# Antibody edits against a dinitrogenase iron-molybdenum cofactor biosynthesis domain-containing protein

The binder covered a target surface of short helical segments, strands and loops, where hydrophobic side chains lay among glutamates and lysines. The target was a dinitrogenase iron-molybdenum cofactor biosynthesis domain-containing protein, possibly a single domain of it, and the binder was an antibody Fv. All structures and outcomes described here were computed, not measured.

Target: MIINSTSFKSITVDGKEYPYDIWIFADGTVKERNRNHEFTLEEFETITKGGPEVLIIGTGQYGVVKISEEVFKAAKEKAIEIIYDKTPEAIKRFNEVQGKKMAAAIHTTC

Starting design: VH: EVKLQESGGGLVQPGGSLKLSCATSGFTEKSGSMYWVRQTPEKRLEWVAYIIGILGWTYYPDTVKGRFTISRDNAKNTLYLQMSRLKSEDTAMYYCARDTLANNKMYWGQGTTVTVSS VL: DIVLTQSPSSLSASLGDTITITCHASQNISTWLSWYQQKPGNIPKLLIYKASNLQTGVPSRFSGSGSGTGFTLTISSLQPEDIATYYCQQSDSRPWTFGGGTKLEIK

Predicted complex (target, then binder):
């Protein structure tokens, strides 16, 4: 799986354009993410159900998504690596990870 | 050039403690997970300690949990394994290892031997 | 913990042969299986990741297949330098675990 590109309000994965925020699950399933400027424990628990070792969080084109402290505590307890950055940088990191089971939550606006 | 070199192995009595070190060089990134992996005299391989990503979360399998502690000092480019309450089944060659996200590649040191015997 | 059972535990073959080594997982691990080669006196070297992907610099006579619980490493056109012990390893879930190894000797 490869993330081809991102622009404001959209992201292209394996040649398909998604005009909204997305989740990529550890099994490769892509689903719509509710557009939100906070990444909460509830969202973390949803996106990590497949048992990923790495979670990539794209925080938006300008990095406005805030990751709650409960998420970092839960990731520490489960030993899940969190990699977060502005969405253009986060998709580069996603494409670099080849040998680890991973999931992603990508915010495509601010 | 990427290099990893373990040290601190030796002979120790059951119940004893030992601290292993792994000097690293040639890595430019601060991210990337590091590990300790051991190979027993019977040639079985076992991952025994994980330090994960730049945030440094740790994980241990049940066989060593509570007895082993992985840590690192990024300023010294050194990984550590503190072992306590050692048992005869902890006798092994201990390797440090590090992966890189960019290469999807695992780098191993040459190992240091730990012998736990009366 | 996920148990990986390798077969055979040892194998003797001639130069130029094609051999197979199997690895069975105690539960479904999808394609999260790697193969390592350890030559005598050396550290393990990654050959194959995600069941079938050949690592950079590994000869194409090595190949991997399988998913779920059953996996196979195939070595064609055996060379003298293939004398080693071969291990499977799963990375589906922690702790990561290795198979017991397959020692390959060449007659």
């Amino acid at each position: 799986m490869i993330i081809n590109s991102t622009s404001f309000k959209s992201i292209t994965v394996d040649g398909k354009e998604y005009p909204y925020d997305i989740w990529i699950f550890a099994d490769g399933t892509v689903k719509e993410r509710n557009r939100n400027h906070e990444f909460t424990l509830e969202e973390f628990e949803t996106i990590t159900k497949g048992g990923p070792e790495v979670l990539i969080i794209g925080t938006g084109q300008y990095g406005v998504v805030k990751i709650s402290e409960e998420v970092f505590k839960a990731a520490k307890e489960k030993a899940i690596e969190i990699i977060y950055d502005k969405t253009p940088e986060a998709i580069k990191r996603f494409n670099e990870v080849q040998g680890k089971k991973m999931a992603a939550a990508i915010h495509t606006t601010c | 050039e990427v290099k990893l070199q373990e040290s601190g192995g030796g002979l120790v009595q059951p119940g004893g403690s030992l601290k292993l070190s792994c000097a690293t060089s040639g890595f430019t990134e601060k991210s990337g997970s590091m590990y300790w992996v051991r190979q027993t005299p019977e040639k079985r391989l076992e991952w025994v300690a994980y330090i994960i990503g730049i945030l440094g979360w740790t994980y241990y399998p049940d066989t060593v949990k509570g007895r082993f502690t992985i840590s690192r000092d990024n300023a010294k480019n050194t990984l550590y394994l503190q072992m306590s309450r050692l048992k005869s089944e902890d006798t092994a060659m201990y390797y440090c290892a590090r992966d890189t996200l960019a290469n999807n590649k695992m780098y191993w040191g040459q190992g240091t031997t730990v012998t736990v015997s009366s | 913990d996920i148990v990986l059972t390798q077969s055979p535990s040892s194998l003797s073959a001639s130069l130029g042969d094609t051999i197979t080594i199997t690895c069975h997982a105690s539960q479904n691990i999808s394609t999260w299986l790697s193969w390592y080669q350890q030559k005598p006196g050396n550290i393990p070297k990654l050959l194959i990741y995600k069941a079938s992907n050949l690592q950079t610099g590994v000869p194409s006579r090595f190949s991997g297949s399988g998913s779920g619980t059953g996996f196979t490493l195939t070595i064609s056109s055996l060379q003298p330098e293939d004398i080693a012990t071969y291990y499977c390893q799963q990375s589906d879930s922690r702790p990561w675990t290795f198979g017991g190894g397959t020692k390959l000797e060449i007659k």

HC and LC denote the binder's heavy and light chains, each numbered sequentially. Every trial was built on and compared with the current lead, initially the starting design.

## The heavy-chain loops and the helical face

Trial 1 made HC L55F + HC A102V. In CDR-H2, L55 had rested against target F72, while A102 in CDR-H3 had no lasting contact. In silico, the pair raised affinity and became the current lead. F55 kept the F72 contact and V102 reached target E96. Aromatic pairing or added nonpolar surface may have helped, but the edits were not separated.

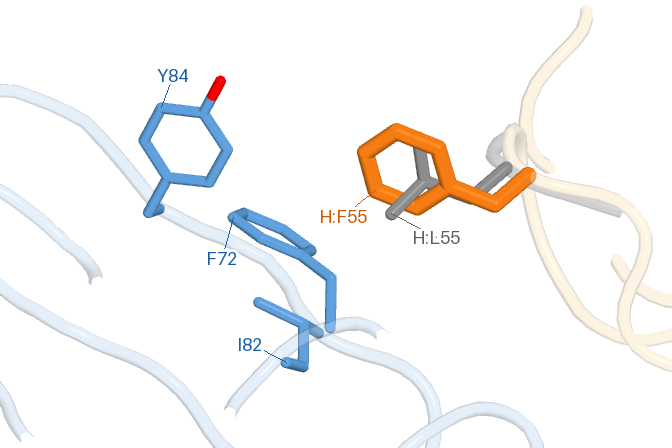
HC L55F near target F72, I82 and Y84, with the old side chain gray, the new one orange and target residues blue. Only one of the repeated predictions is pictured each time, with dashes for its possible hydrogen bonds; the text goes by what most predictions agree on, which may be fewer bonds.

Trial 2, HC S31T + HC T58N, changed residues that grazed the target, S31 at E81 and R93, and T58 at A79. The edits left an equally good predicted binder and were not kept. Neither new residue held a contact, and HC E29 lost its salt bridge to target R93, suggesting that this rim contributed little.

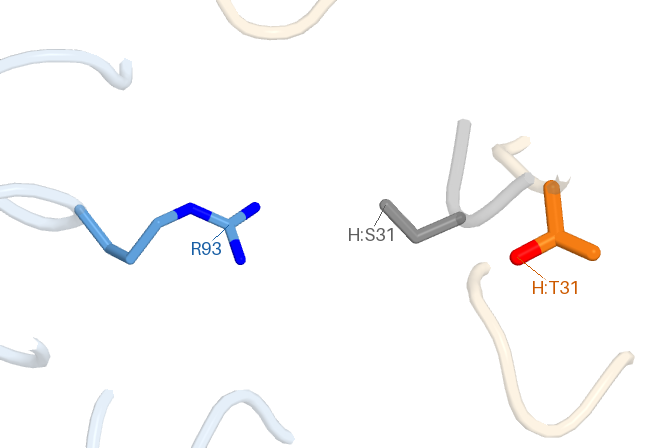
HC S31T near target R93.

Trial 3 combined HC I52F + HC Y59F in CDR-H2. I52 had leaned on target E81, and Y59 had brushed A79. With these edits, binding was predicted to be far poorer. F52 lay against A79 instead, F59 still only brushed it, and LC W32 lost target G99. A rigid ring may have fitted poorly in the isoleucine's space.

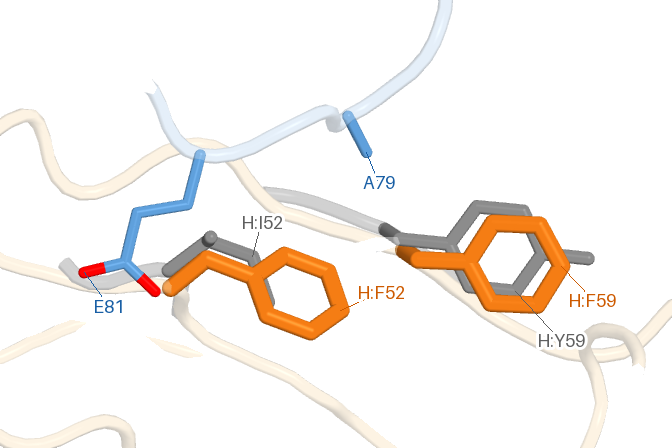
HC I52F + HC Y59F near target A79 and E81.

Trial 4 introduced HC W57D + HC N104E. W57 had covered target A75, K76 and A79 and hydrogen-bonded to the I80 backbone, while N104 had touched Q98. In silico, the pair lowered affinity sharply, and no reliable pose emerged. Aspartate offers neither the indole's broad face nor its hydrogen-bond donor, a plausible cause.

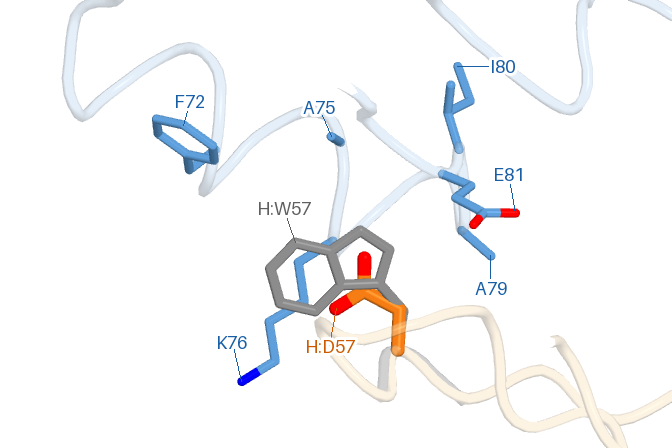
HC W57D, laid onto the lead's pose, near target F72, A75, K76, A79, I80 and E81.

## The lysine-bearing loop and the neighbouring strand

Trial 5 made LC Y49G + LC S91L. Framework Y49 had skirted target Q98 and G99, and S91 in CDR-L3 had skirted E53 and G99. The edits left a weaker predicted binder. G49 held no contact, L91 touched the target only lightly, and HC L101 lost target V97 and K100. The target's loop may have become less well seated.

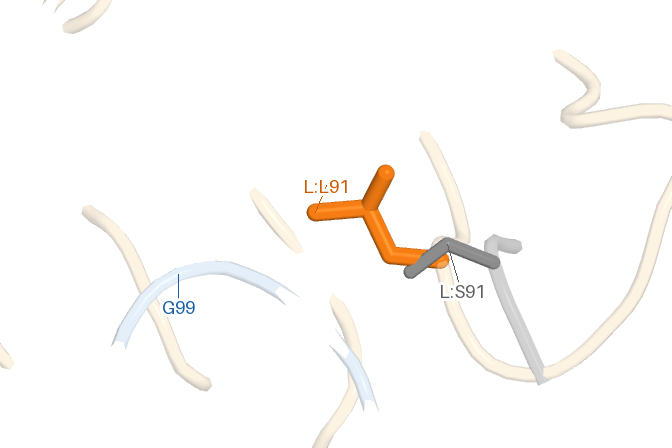
LC S91L near target G99.

Trial 6 paired HC Y35R + HC F55S. Y35 in CDR-H1 had hydrogen-bonded to target K100, and F55 had met F72. Binding was then expected to be much poorer. R35 placed a positive charge beside K100, S55 lost F72, and LC W96 lost its hydrogen bond to target E53. Both repulsion and lost hydrophobic cover probably contributed.

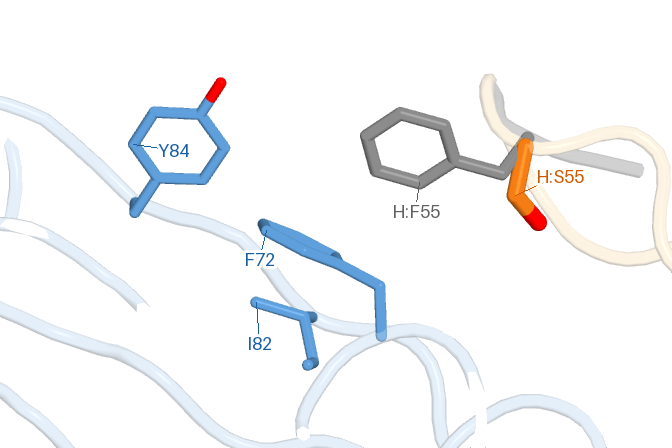
HC F55S near target F72, I82 and Y84.

Trial 7, HC W57L + LC S91D, replaced the tryptophan spanning target A75, K76, A79 and I80 and the serine near E53 and G99. In silico, affinity fell steeply, with no dependable pose. Leucine is hydrophobic but smaller than tryptophan, and its side chain cannot donate a hydrogen bond. D91 may also have repelled target E53.

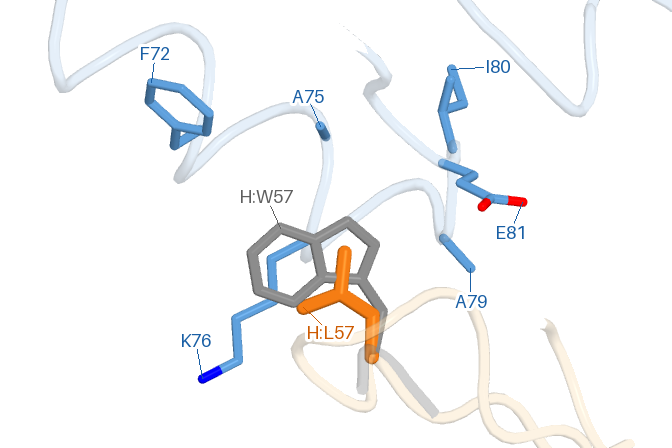
HC W57L, laid onto the lead's pose, near target F72, A75, K76, A79, I80 and E81.

Trial 8 made HC E29F + HC G53R. E29 had formed a salt bridge with target R93, and G53 had grazed E81. The pair left a far weaker predicted binder. F29 found no stable partner, and R53 bridged to E81 but approached the like charge of R93. Hydrogen bonds from HC Y35 and LC W96 vanished, so arginine's bulk and charge may have disturbed the fit.

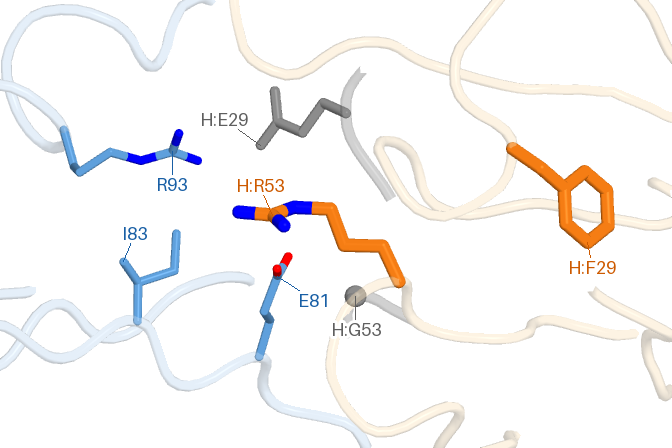
HC G53R + HC E29F near target E81, I83 and R93.

Trial 9 combined HC I52V + HC F55L, trimming the residues against target E81 and F72, respectively. With these edits, predicted binding was poorer. V52 retained E81, but L55 only skimmed F72. HC S33 gained a hydrogen bond to target K100, which apparently did not offset the looser packing.

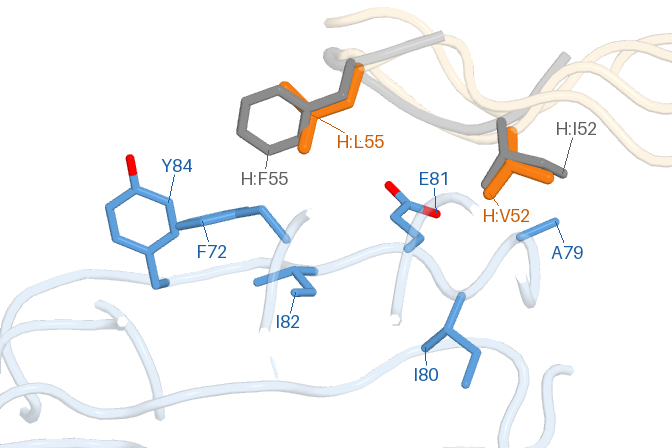
HC I52V + HC F55L near target F72, A79, I80, E81, I82 and Y84.

## CDR-L3 and its charged partners

Trial 10 introduced HC S31I + LC D92W. S31 had lain at the margin of target E81 and R93, while D92 had held K101 through a salt bridge and a backbone hydrogen bond. In silico, the pair greatly lowered affinity. I31 held no contact, and W92 lay against K101, keeping the backbone bond without the bridge. A bulky, largely nonpolar group may have suited this charged site poorly.

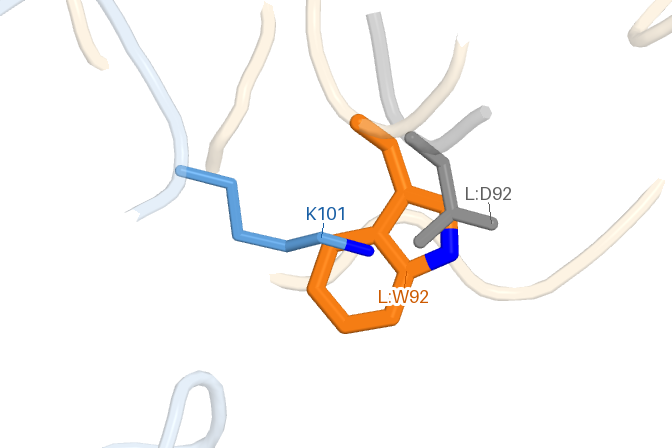
LC D92W near target K101.

Trial 11 made HC Y59S + LC R94G. Y59 had brushed target A79, while R94 had bridged to E53, rested on A79 and hydrogen-bonded to its backbone. The edits left a much weaker predicted binder. S59 still brushed A79, but G94 lost all steady contact, and LC D92 lost its backbone bond to target K101. Removing the long side chain was the likelier cause.

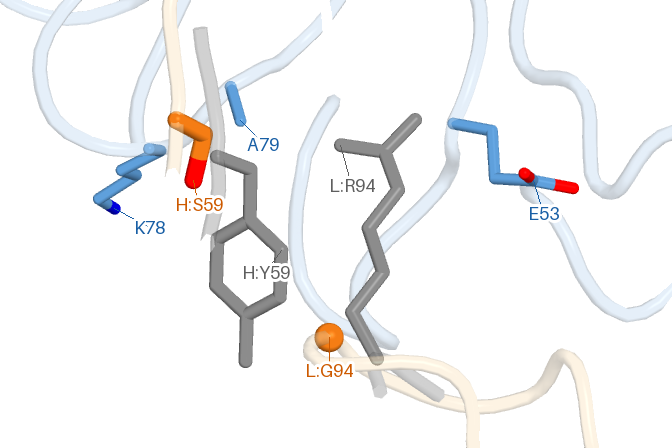
LC R94G + HC Y59S near target E53, K78 and A79.

Trial 12, HC Y59T + LC D92N, revisited the light contact with target A79 and the salt bridge to K101. Binding was expected to be comparable, and the lead was unchanged. T59 settled against A79, and N92 hydrogen-bonded to K101. A neutral polar partner therefore seemed sufficient for this lysine, unless T59 masked a loss.

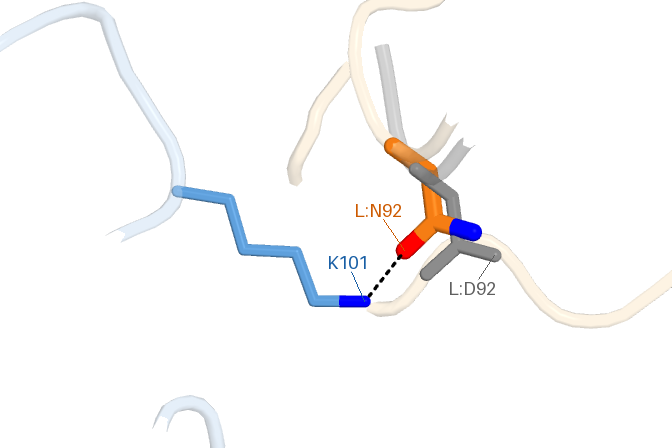
LC D92N near target K101.

Trial 13 paired HC L101Y + LC D92E. L101 in CDR-H3 had covered target V97 and K100, and D92 had engaged K101. In silico, affinity was about the same, and neither edit was retained. Y101 kept that packing and hydrogen-bonded to target E81, while E92 kept the salt bridge. Lost contacts, including HC N104 with target Q98, may have cancelled any gain.

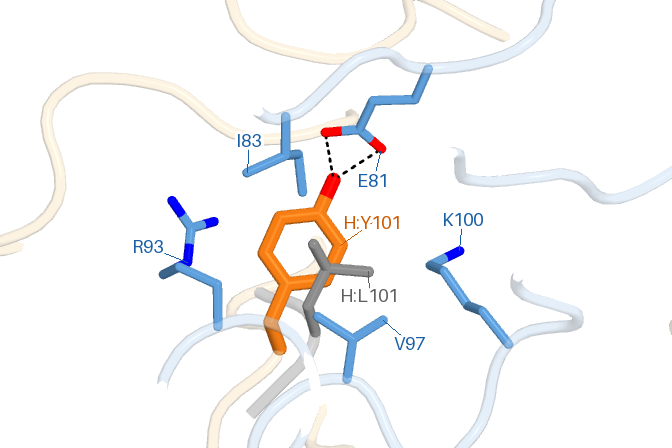
HC L101Y near target E81, I83, R93, V97 and K100.

## The strand edge and the junction between chains

Trial 14 made HC I54R + LC R94K. I54 in CDR-H2 had no lasting contact, while R94 had engaged target E53 and A79. The pair left a stronger predicted binder and became the current lead. R54 hydrogen-bonded to target Y84, and K94 kept the A79 packing and backbone bond but not the E53 bridge. LC Y49 gained contacts with target Q98 and G99, while HC Y35 and LC W96 lost their hydrogen bonds. The new polar contacts may have outweighed these losses, though neither edit was tested alone.

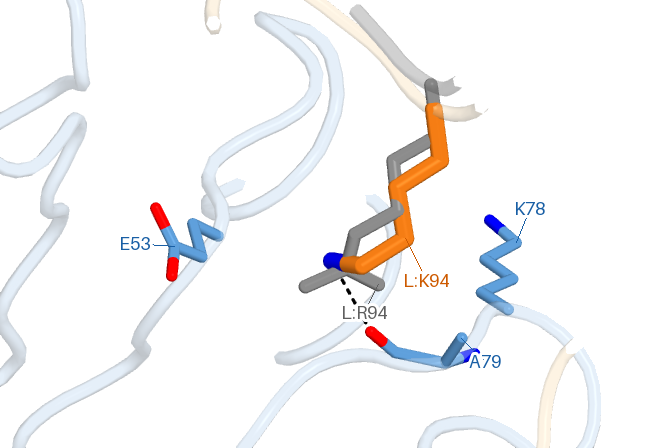
LC R94K near target E53, K78 and A79.

Trial 15 combined LC W32E + LC K94V. W32 in CDR-L1 had lain across target G99, K100 and K101, and K94 had bonded to the A79 backbone. With these edits, predicted binding was far poorer. E32 retained only K101 and sat near the like charge of E53, while V94 touched A79 without a hydrogen bond. Repulsion, lost cover and the missing donor could all have contributed.

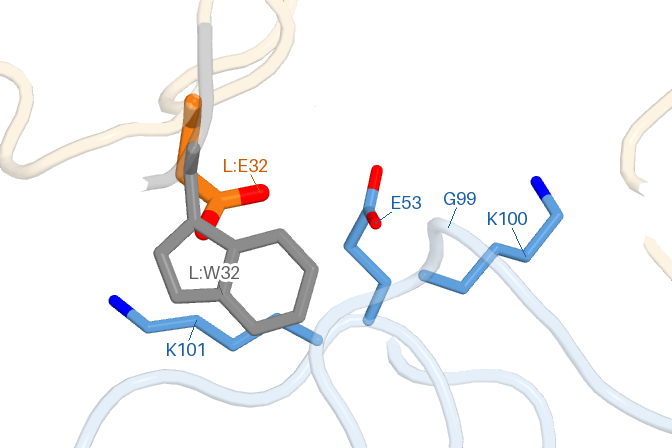
LC W32E near target E53, G99, K100 and K101.

Trial 16 introduced HC R54Y + HC W57Y. R54 had bonded to target Y84, and W57 had covered F72, A75 and K76 while bonding to the I80 backbone. In silico, the pair lowered affinity greatly, and the pose was uncertain. Tyrosine is aromatic and can donate a hydrogen bond, but its geometry may not have reproduced the indole's fit.

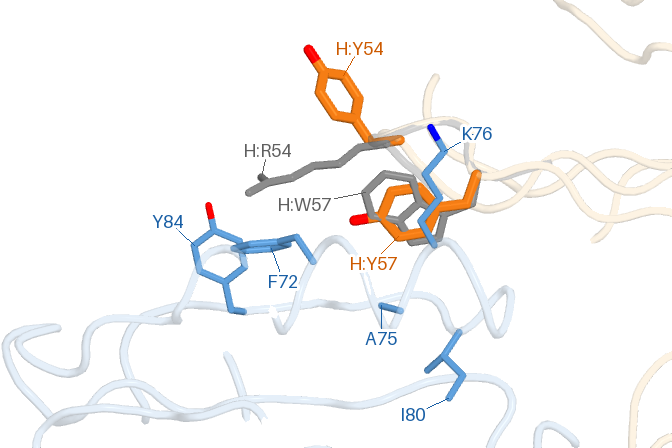
HC W57Y + HC R54Y near target F72, A75, K76, I80 and Y84.

Trial 17 made HC S33K + HC I52K. S33 had grazed target E81, and I52 had sat against A79 and E81. The edits left a far weaker predicted binder with no trustworthy pose, so contacts could not explain the result. The lysines may have been too long for this site or too close to target K100.

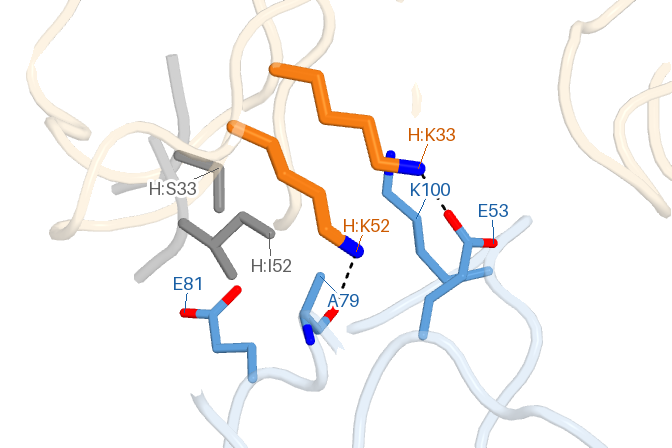
HC I52K + HC S33K near target E53, A79, E81 and K100.

## What the predictions favored

The best design came from trial 14 and carried HC I54R + HC L55F + HC A102V + LC R94K. It was predicted to bind far better than the starting design, with a confidently modelled interface.

Final design: VH: EVKLQESGGGLVQPGGSLKLSCATSGFTEKSGSMYWVRQTPEKRLEWVAYIIGRFGWTYYPDTVKGRFTISRDNAKNTLYLQMSRLKSEDTAMYYCARDTLVNNKMYWGQGTTVTVSS VL: DIVLTQSPSSLSASLGDTITITCHASQNISTWLSWYQQKPGNIPKLLIYKASNLQTGVPSRFSGSGSGTGFTLTISSLQPEDIATYYCQQSDSKPWTFGGGTKLEIK

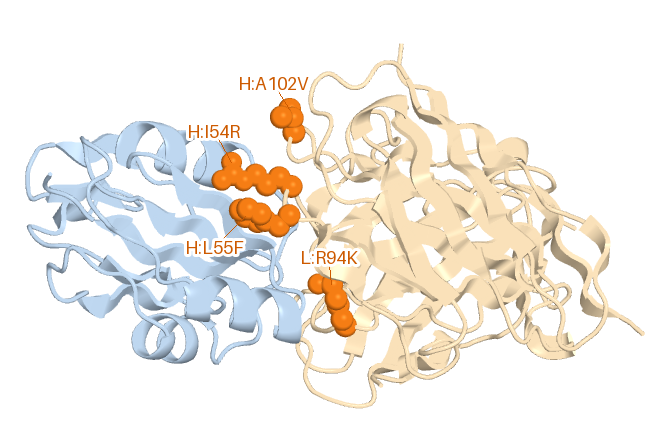
The final complex, with the target pale blue, the binder pale orange and side chains that differ from the start as orange spheres.

Because edits came in pairs, preferences at single positions remained inferences. On the helical face, the predictions favored tryptophan at HC 57, covering target F72, A75 and K76 and bonding to the I80 backbone. They also favored phenylalanine at HC 55 against F72, isoleucine at HC 52 against A79 and E81, and arginine at HC 54 reaching Y84.

At LC 94, a long donor able to reach the target A79 backbone appeared more important than a salt bridge to E53. The target's lysine-bearing loop suited tryptophan at LC 32, tyrosine at LC 49 and leucine or tyrosine at HC 101. HC D99 paired with target K100 throughout the leads examined, and target K101 accepted aspartate, glutamate or asparagine at LC 92.

The predictions argued against replacing HC W57, shrinking HC F55, placing bulky groups at HC 52, HC 53 or LC 92, and adding like charges beside target K100, R93 or E53.